The target is the sodium ion specific ATP synthase epsilon chain from Acetobacterium: MAETFRLKIIAPTGVFFDDDIERVVIRGIEGELAILAEHTPLTTNVAIGTFNIIFADKKKKNGTLLGGIATINPRETIILTDAAEWPEEIDIKRAQEAKERALKRIHDDKFDTARARAALERAIARINSKENV

The starting design is a 67-residue minibinder: SLEELIARMARLYVEFLERQKKAPNSPEQKALRREVVELMNQMAAATSSPALRRQLRRLAEIAEKFQ

This is the structural model for those sequences.
């Protein structure tokens, strides 16, 4: 029998996810971080990337987190994110266009390179989340 | 501890977001926004992680822009 814990994903638009799950994998600063029940307390950065949830019944959900913080405790993990999206919410055409715009801006002296690179990371994460459905 | 502050901040942020739907410009909502922002900045000052500090400051900026 797999233990579960509460996962809450909270964005400025509201509560994106709030349910008991078996496991979530997110992007941390140093790579992927797998979170399960009874994880030791940890507060860490959430990098731009995909997330993957496994429920106790082994159903899976994935989506995109566009940065944030995770506060991890044995029975509860709360992720505060700039934005979270399910694959069905992602307009792949708009994500591809955003990727192209960001690529151009990285090489354009008129634009802030750091901001353009962040926009590129967001677009790529959205595309990857859509492709993993 | 930082974990305790973040847990409190997360609950307060959820409350803020839900009340934003009802009365976005009430004095009570403005006070709640200030409290959320203050807590986010408090946590940013408390962490030794530059990456976590930067992310907390960004969340505070986002919260400040609700009106």
């Amino acid at each position: 029998m797999a233990e579960t814990f509460r996962l809450k994903i909270i964005a400025p638009t509201g509560v994106f996810f709030d349910d008991d799950i078996e496991r979530v994998v997110i992007r941390g600063i140093e790579g992927e971080l797998a979170i399960l029940a009874e994880h030791t307390p940890l507060t860490t950065n959430v990098a731009i990337g995909t997330f993957n949830i496994i429920f106790a019944d082994k159903k899976k959900k994935n989506g995109t987190l566009l940065g944030g913080i995770a506060t991890i405790n044995p029975r509860e993990t709360i992720i505060l994110t700039d934005a979270a999206e399910w694959p069905e919410e992602i307009d792949i055409k708009r994500a591809q266009e955003a990727k192209e715009r960001a690529l151009k801006r990285i090489h354009d002296d008129k634009f802030d390179t750091a901001r353009a690179r962040a926009a590129l990371e967001r677009a790529i994460a959205r595309i990857n989340s859509k492709e993993n459905v | 501890s930082l974990e305790e502050l973040i847990a409190r901040m997360a609950r307060l942020y959820v409350e803020f977001l839900e009340r934003q739907k009802k009365a976005p410009n009430s004095p009570e909502q403005k006070a709640l926004r200030r409290e959320v922002v203050e807590l986010m900045n408090q946590m940013a000052a408390a962490t030794s992680s530059p990456a976590l500090r930067r992310q907390l400051r960004r969340l505070a900026e986002i919260a400040e822009k609700f009106q």

The site lies mostly on the target's strands, where Ile10, Ile69, Ile78 and Leu80 offer a hydrophobic surface alongside polar Thr43, Asn45 and Thr71. Target loops add Pro12 and the acidic Asp82. The binder meets this surface with helix 1, helix 3 and the loop at its C-terminus.

All structures and outcomes here are computed rather than measured, with each effect drawn from a comparison of predicted interfaces. Each mutant is made from the best design so far and judged against it.

## Val14Ser

Q: Where does the Val14Ser mutant land relative to the starting design?

A: Below it, in the prediction. Val14, on binder helix 1, rests against target Ile10. Serine is smaller and polar, so it probably covers that hydrophobic side chain poorly. The mutant cannot be placed reliably on the target, which leaves its new contacts unknown. Valine stays.

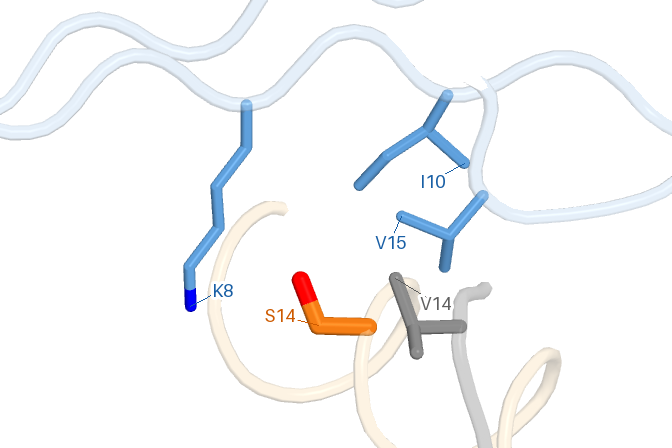
Val14Ser near target Lys8, Ile10 and Val15, with the old side chain in gray, the new one in orange and target residues in blue. Throughout, dashed lines are the polar contacts of just the one model drawn; the text counts only contacts that most of the models share.

## Phe66Tyr

Q: Would ordering Phe66Tyr give me a better binder than I have now?

A: No, it is predicted to be worse. Phe66, in the binder's terminal loop, lies against target Pro12. Tyrosine adds only a hydroxyl, yet the complex becomes uncertain. A polar group may be awkward to accommodate at this nonpolar contact.

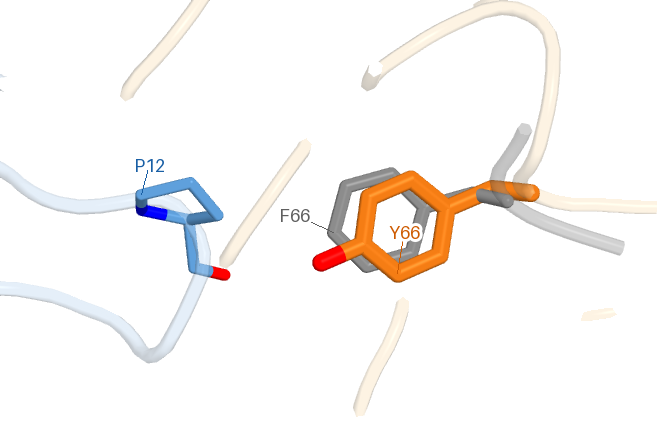
Phe66Tyr beside target Pro12, with the mutant laid onto the earlier design's pose.

## Arg58Tyr

Q: What does Arg58Tyr do to affinity for the target?

A: It lowers predicted affinity sharply. Arg58, on binder helix 3, leans on target Asp82 and forms a salt bridge with it. Tyrosine replaces a flexible, positive side chain with a bulky neutral ring, and no dependable arrangement emerges. Both the lost charge and the new shape could contribute.

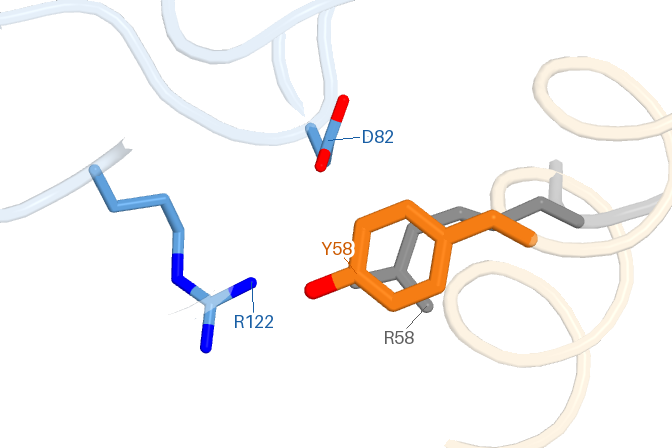
Arg58Tyr with target Asp82 and Arg122.

## Ala51Leu

Q: Where does Ala51Leu land relative to the best design so far?

A: About on par, as modelled. Ala51, on binder helix 3, makes a backbone hydrogen bond to target Asn45. Leucine keeps that bond and also touches target Ile29 and Asn45. The added contact brings no clear advantage, so alanine stays.

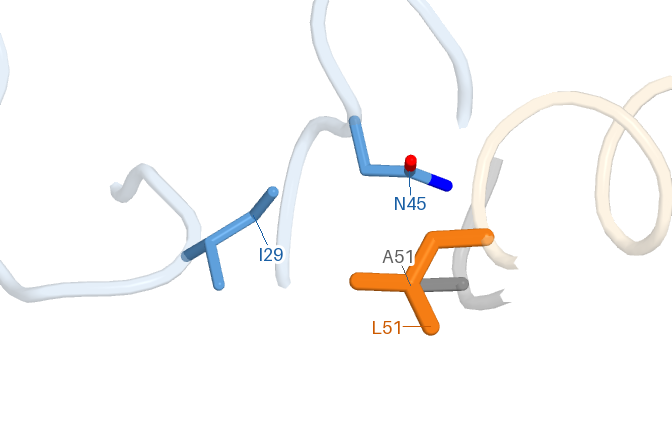
Ala51Leu with target Ile29 and Asn45.

## Ala51Lys

Q: Would Ala51Lys give me a better binder?

A: No, a worse one is expected. Lysine could in principle keep alanine's backbone bond to target Asn45, but this mutant has no trustworthy placement. Since leucine is tolerated, size alone is an unlikely cause. A positive charge near hydrophobic target Ile29 may be the difficulty.

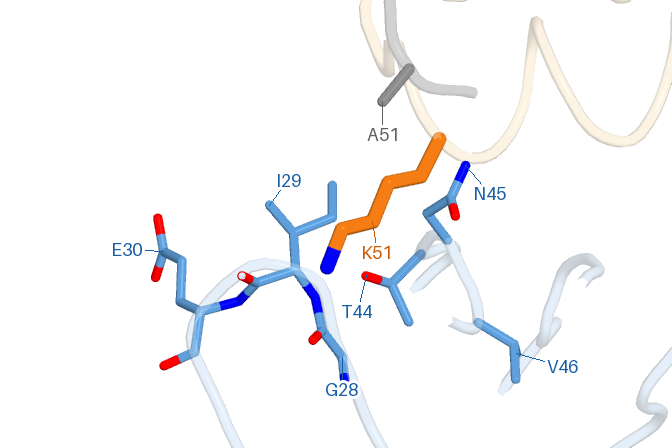
Ala51Lys laid onto the earlier design's pose, with target residues including Ile29, Glu30 and Asn45.

## Leu52Ser

Q: How does Leu52Ser affect affinity?

A: Computed affinity falls. Leu52, on binder helix 3, sits against target Thr43 and Ile69. The prediction does not settle where the serine mutant sits, but such a short, polar side chain would probably leave empty much of the space that leucine fills.

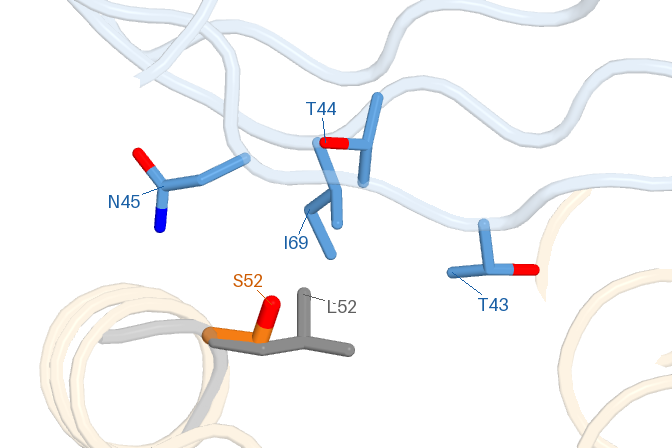
Leu52Ser superimposed on the earlier design's pose, with target Thr43, Thr44, Asn45 and Ile69.

## Glu3Leu

Q: Where does Glu3Leu stand against the best design so far?

A: It is predicted to fall below it. Glu3, early in binder helix 1, only grazes target Pro41, Thr43 and Thr71. With leucine there, the binder's position becomes doubtful. Those faint original contacts do not explain the loss.

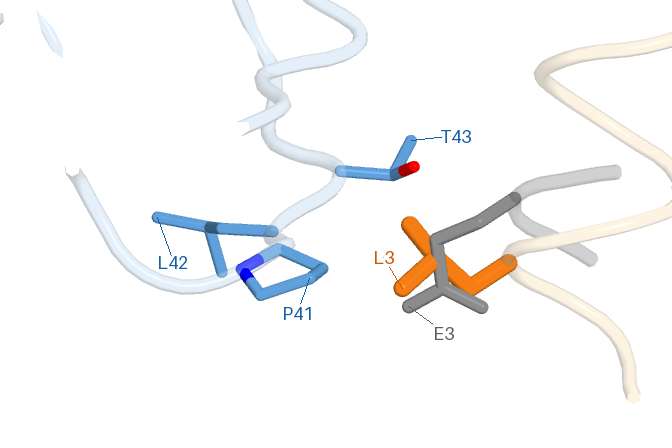
Glu3Leu with target Pro41, Leu42 and Thr43.

## Met9Gly

Q: Would ordering Met9Gly improve on the binder I have?

A: No, the prediction is a roughly equivalent binder. Met9, on binder helix 1, touches target Leu80, whereas glycine makes no consistent contact. Meanwhile, binder Leu17 gains a contact with target Ile10 and binder Tyr13 loses its own. Methionine seems dispensable here, but removing it gains nothing, so it stays.

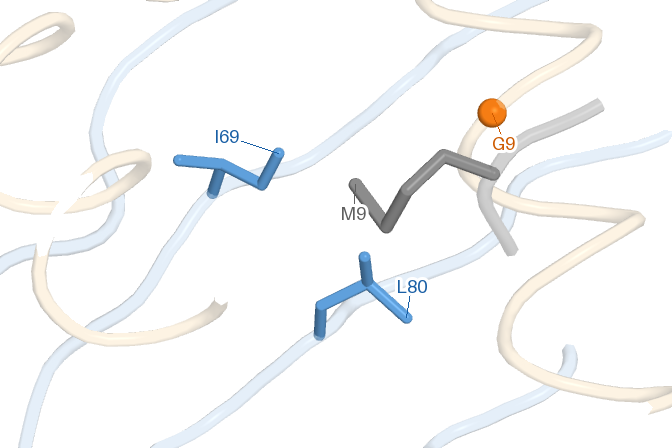
Met9Gly with target Ile69 and Leu80.

## Ile6Arg

Q: What does Ile6Arg do to affinity for the target?

A: It greatly lowers modelled affinity. Ile6, on binder helix 1, nestles against target Thr43 and Thr71, while the arginine mutant finds no convincing fit. In this design, a compact hydrophobic side chain at position 6 may be needed to help seat the helix.

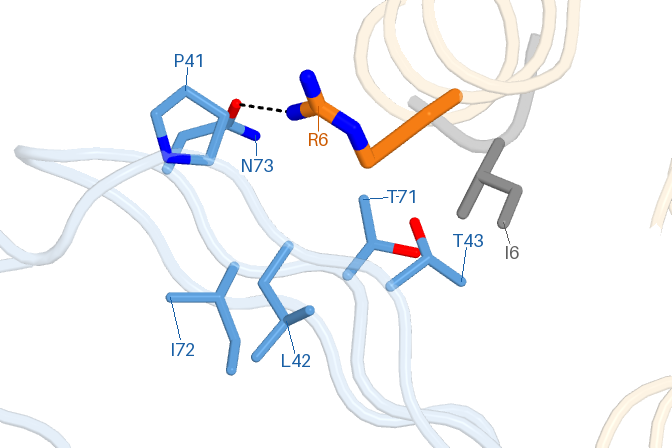
Ile6Arg with target residues including Thr43, Thr71 and Asn73.

## Ala51Tyr

Q: Where does the Ala51Tyr mutant land relative to the best design so far?

A: The two are predicted to be about level. Tyrosine reaches target Ile29 but lacks alanine's backbone bond to target Asn45. Binder Leu17 also loses contact with target Pro12, and binder Arg58 fits less closely against target Asp82. These changes may offset one another. The starting design remains the best so far.

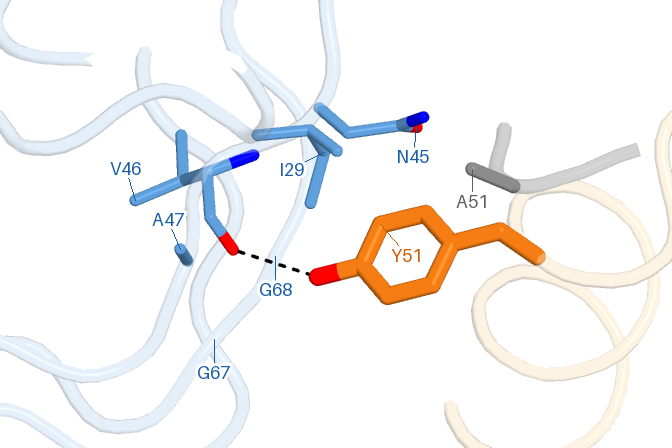
Ala51Tyr with target residues including Ile29, Asn45 and Val46.

## Leu17Ile

Q: Would ordering Leu17Ile give me a better binder than I have now?

A: Yes, it is predicted to be better. Leu17, on binder helix 1, touches target Pro12, and isoleucine extends that contact to target Ile10 and Gly14. Elsewhere, binder Arg11 gains a salt bridge with target Glu76, and binder Val14 meets target Ile78. Isoleucine is the same size as leucine but branches nearer the backbone, so shape is the likely advantage. Leu17Ile is carried forward.

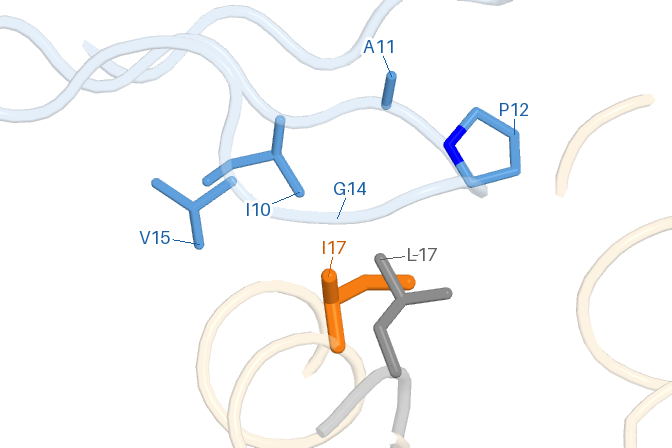
Leu17Ile with target residues including Ile10, Pro12 and Gly14.

## Ala10Val

Q: What happens to affinity when Ala10Val is added?

A: Predicted affinity rises. In the best design so far, Ala10 on binder helix 1 contacts target Thr71 and Ile78. Valine has the same partners, and its extra methyl groups probably fill the space more snugly. The salt bridge from binder Arg11 to target Glu76 disappears, suggesting that it is not essential. Ala10Val is kept alongside Leu17Ile.

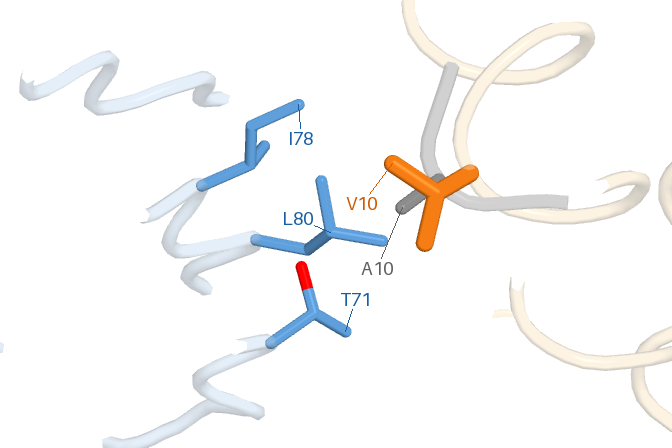
Ala10Val with target Thr71, Ile78 and Leu80.

## Arg58His

Q: How does Arg58His compare with the best design so far?

A: It is computed to be about on par. Histidine trades arginine's salt bridge and close fit with target Asp82 for a hydrogen bond to the same residue, and binder Leu52 gains a backbone hydrogen bond to target Asn45. A well-placed polar partner may therefore suffice in this design, although tyrosine fares badly in the starting one. Arginine stays.

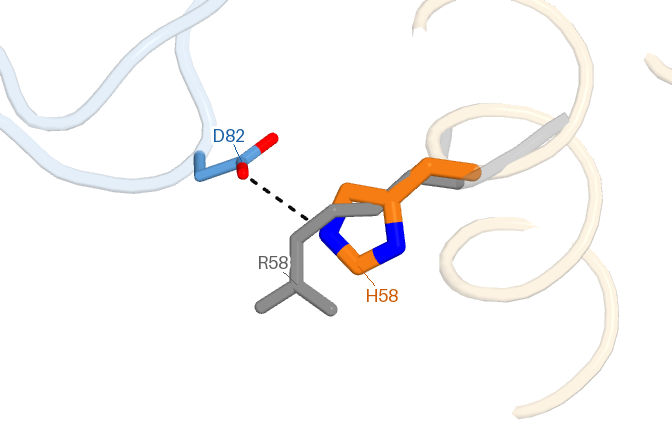
Arg58His with target Asp82.

## Leu59Arg

Q: Would Leu59Arg give me a better binder?

A: No, it is predicted to be far worse. Leu59, on binder helix 3, presses against target Ile69. Arginine instead lies along target Leu80 and Thr81, hydrogen-bonds to their backbone and forms a salt bridge with target Asp82, which loses its hydrogen bond to binder Gln55. The new polar bonds probably cannot repay the cost of putting a charge in a hydrophobic spot. Leucine stays.

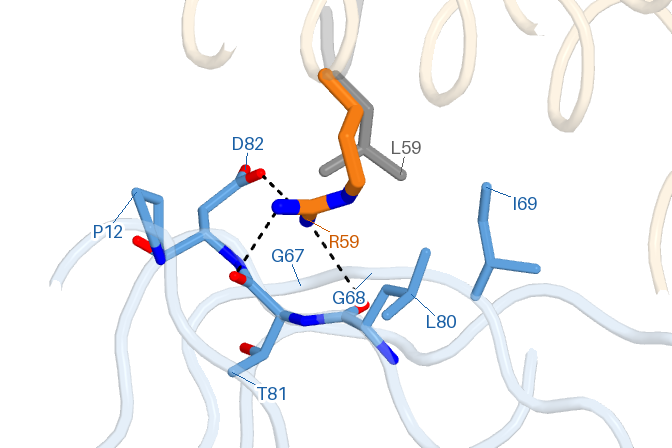
Leu59Arg with target residues including Ile69, Leu80, Thr81 and Asp82.

## Phe66Leu

Q: What does Phe66Leu do to affinity for the target?

A: It raises computed affinity. Leucine keeps the binder loop's contact with target Pro12, and binder Leu52 gains a backbone hydrogen bond to target Asn45. That bond also appears with Arg58His without a clear benefit, so it may not be the cause. Taken with the tyrosine result, this suggests that a smaller aliphatic side chain suits the proline better than an aromatic ring. Phe66Leu is carried forward.

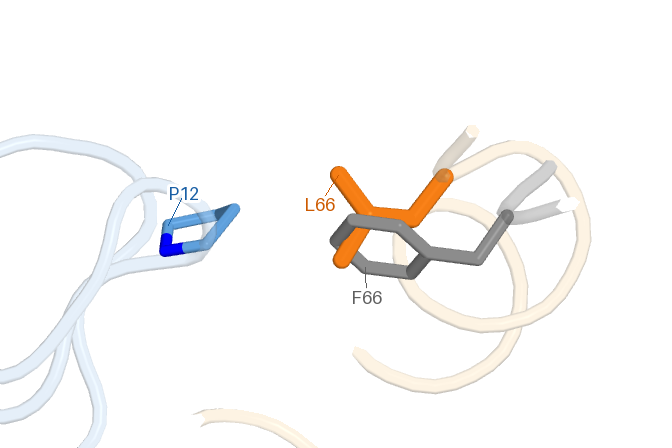
Phe66Leu with target Pro12.

## Ile6Arg in a new background

Q: Where does Ile6Arg land now that the best design so far carries Ala10Val, Leu17Ile and Phe66Leu?

A: About on par, according to the prediction. Arginine keeps isoleucine's contacts with target Thr43 and Thr71 and adds a hydrogen bond to the former. Binder Ala51 now touches target Ile29 and Asn45, and binder Leu59 reaches target Leu80, but binder Ala51 and Leu52 lose their backbone bonds to target Asn45.

The same mutation is very costly in the starting design, so a better fit elsewhere may let the interface absorb it. Isoleucine stays.

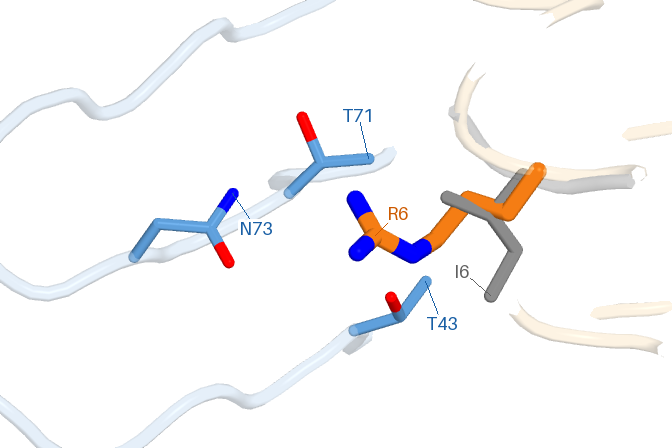
Ile6Arg with target Thr43, Thr71 and Asn73.

## Met43Ala

Q: Would ordering Met43Ala give me a better binder than I have now?

A: Yes, a better binder is expected. Position 43 lies on binder helix 2, where neither methionine nor alanine has a lasting contact with the target, so the contacts do not explain the gain. An indirect effect on how the binder's helices fit together is possible. Met43Ala is kept.

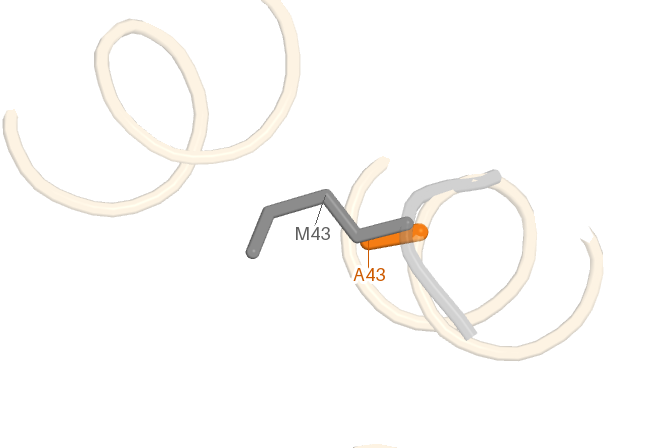
Met43Ala, with no target residue near enough to be drawn.

## What this target wants

The best design overall combines Ala10Val, Leu17Ile, Met43Ala and Phe66Leu: SLEELIARMVRLYVEFIERQKKAPNSPEQKALRREVVELMNQAAAATSSPALRRQLRRLAEIAEKLQ

It ranks far above the starting design in the predictions, and its interface is modelled with confidence.

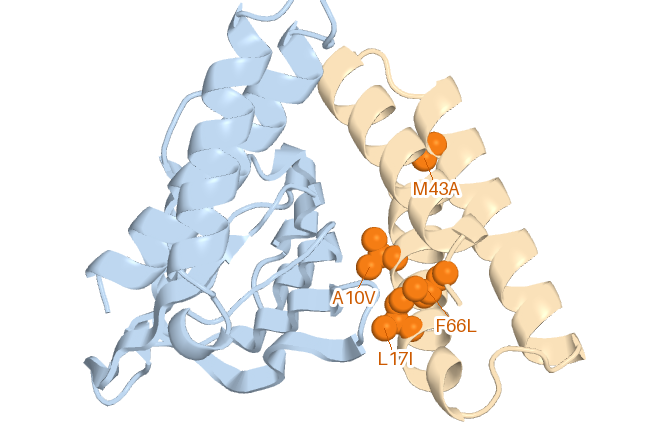
The whole final complex, with the target in pale blue, the binder in pale orange and side chains that differ from the start as orange spheres.

On binder helix 1, the predictions favor compact, branched hydrophobic side chains: Val10 against target Thr71 and Ile78, Val14 against target Ile10, and Ile17 across target Ile10, Pro12 and Gly14. Binder Ile6, Met9 and Tyr13 complete this face, though position 9 tolerates glycine in the starting design.

On helix 3, they favor leucines at binder positions 52 and 59, both against target Ile69, and arginine or histidine at 58 to pair with target Asp82. Binder Gln55 and Ile62 also meet that aspartate but are untested. Binder position 51 accepts alanine, leucine or tyrosine. Beyond these helices, the predictions prefer leucine at binder position 66, against target Pro12, and alanine at binder position 43, away from the interface.

They weigh most heavily against arginine at binder position 59 and tyrosine at 58, while arginine at 6 ranges from very costly to neutral with the background. They also disfavor serine at 14 or 52, lysine at 51, tyrosine at 66 and leucine at 3.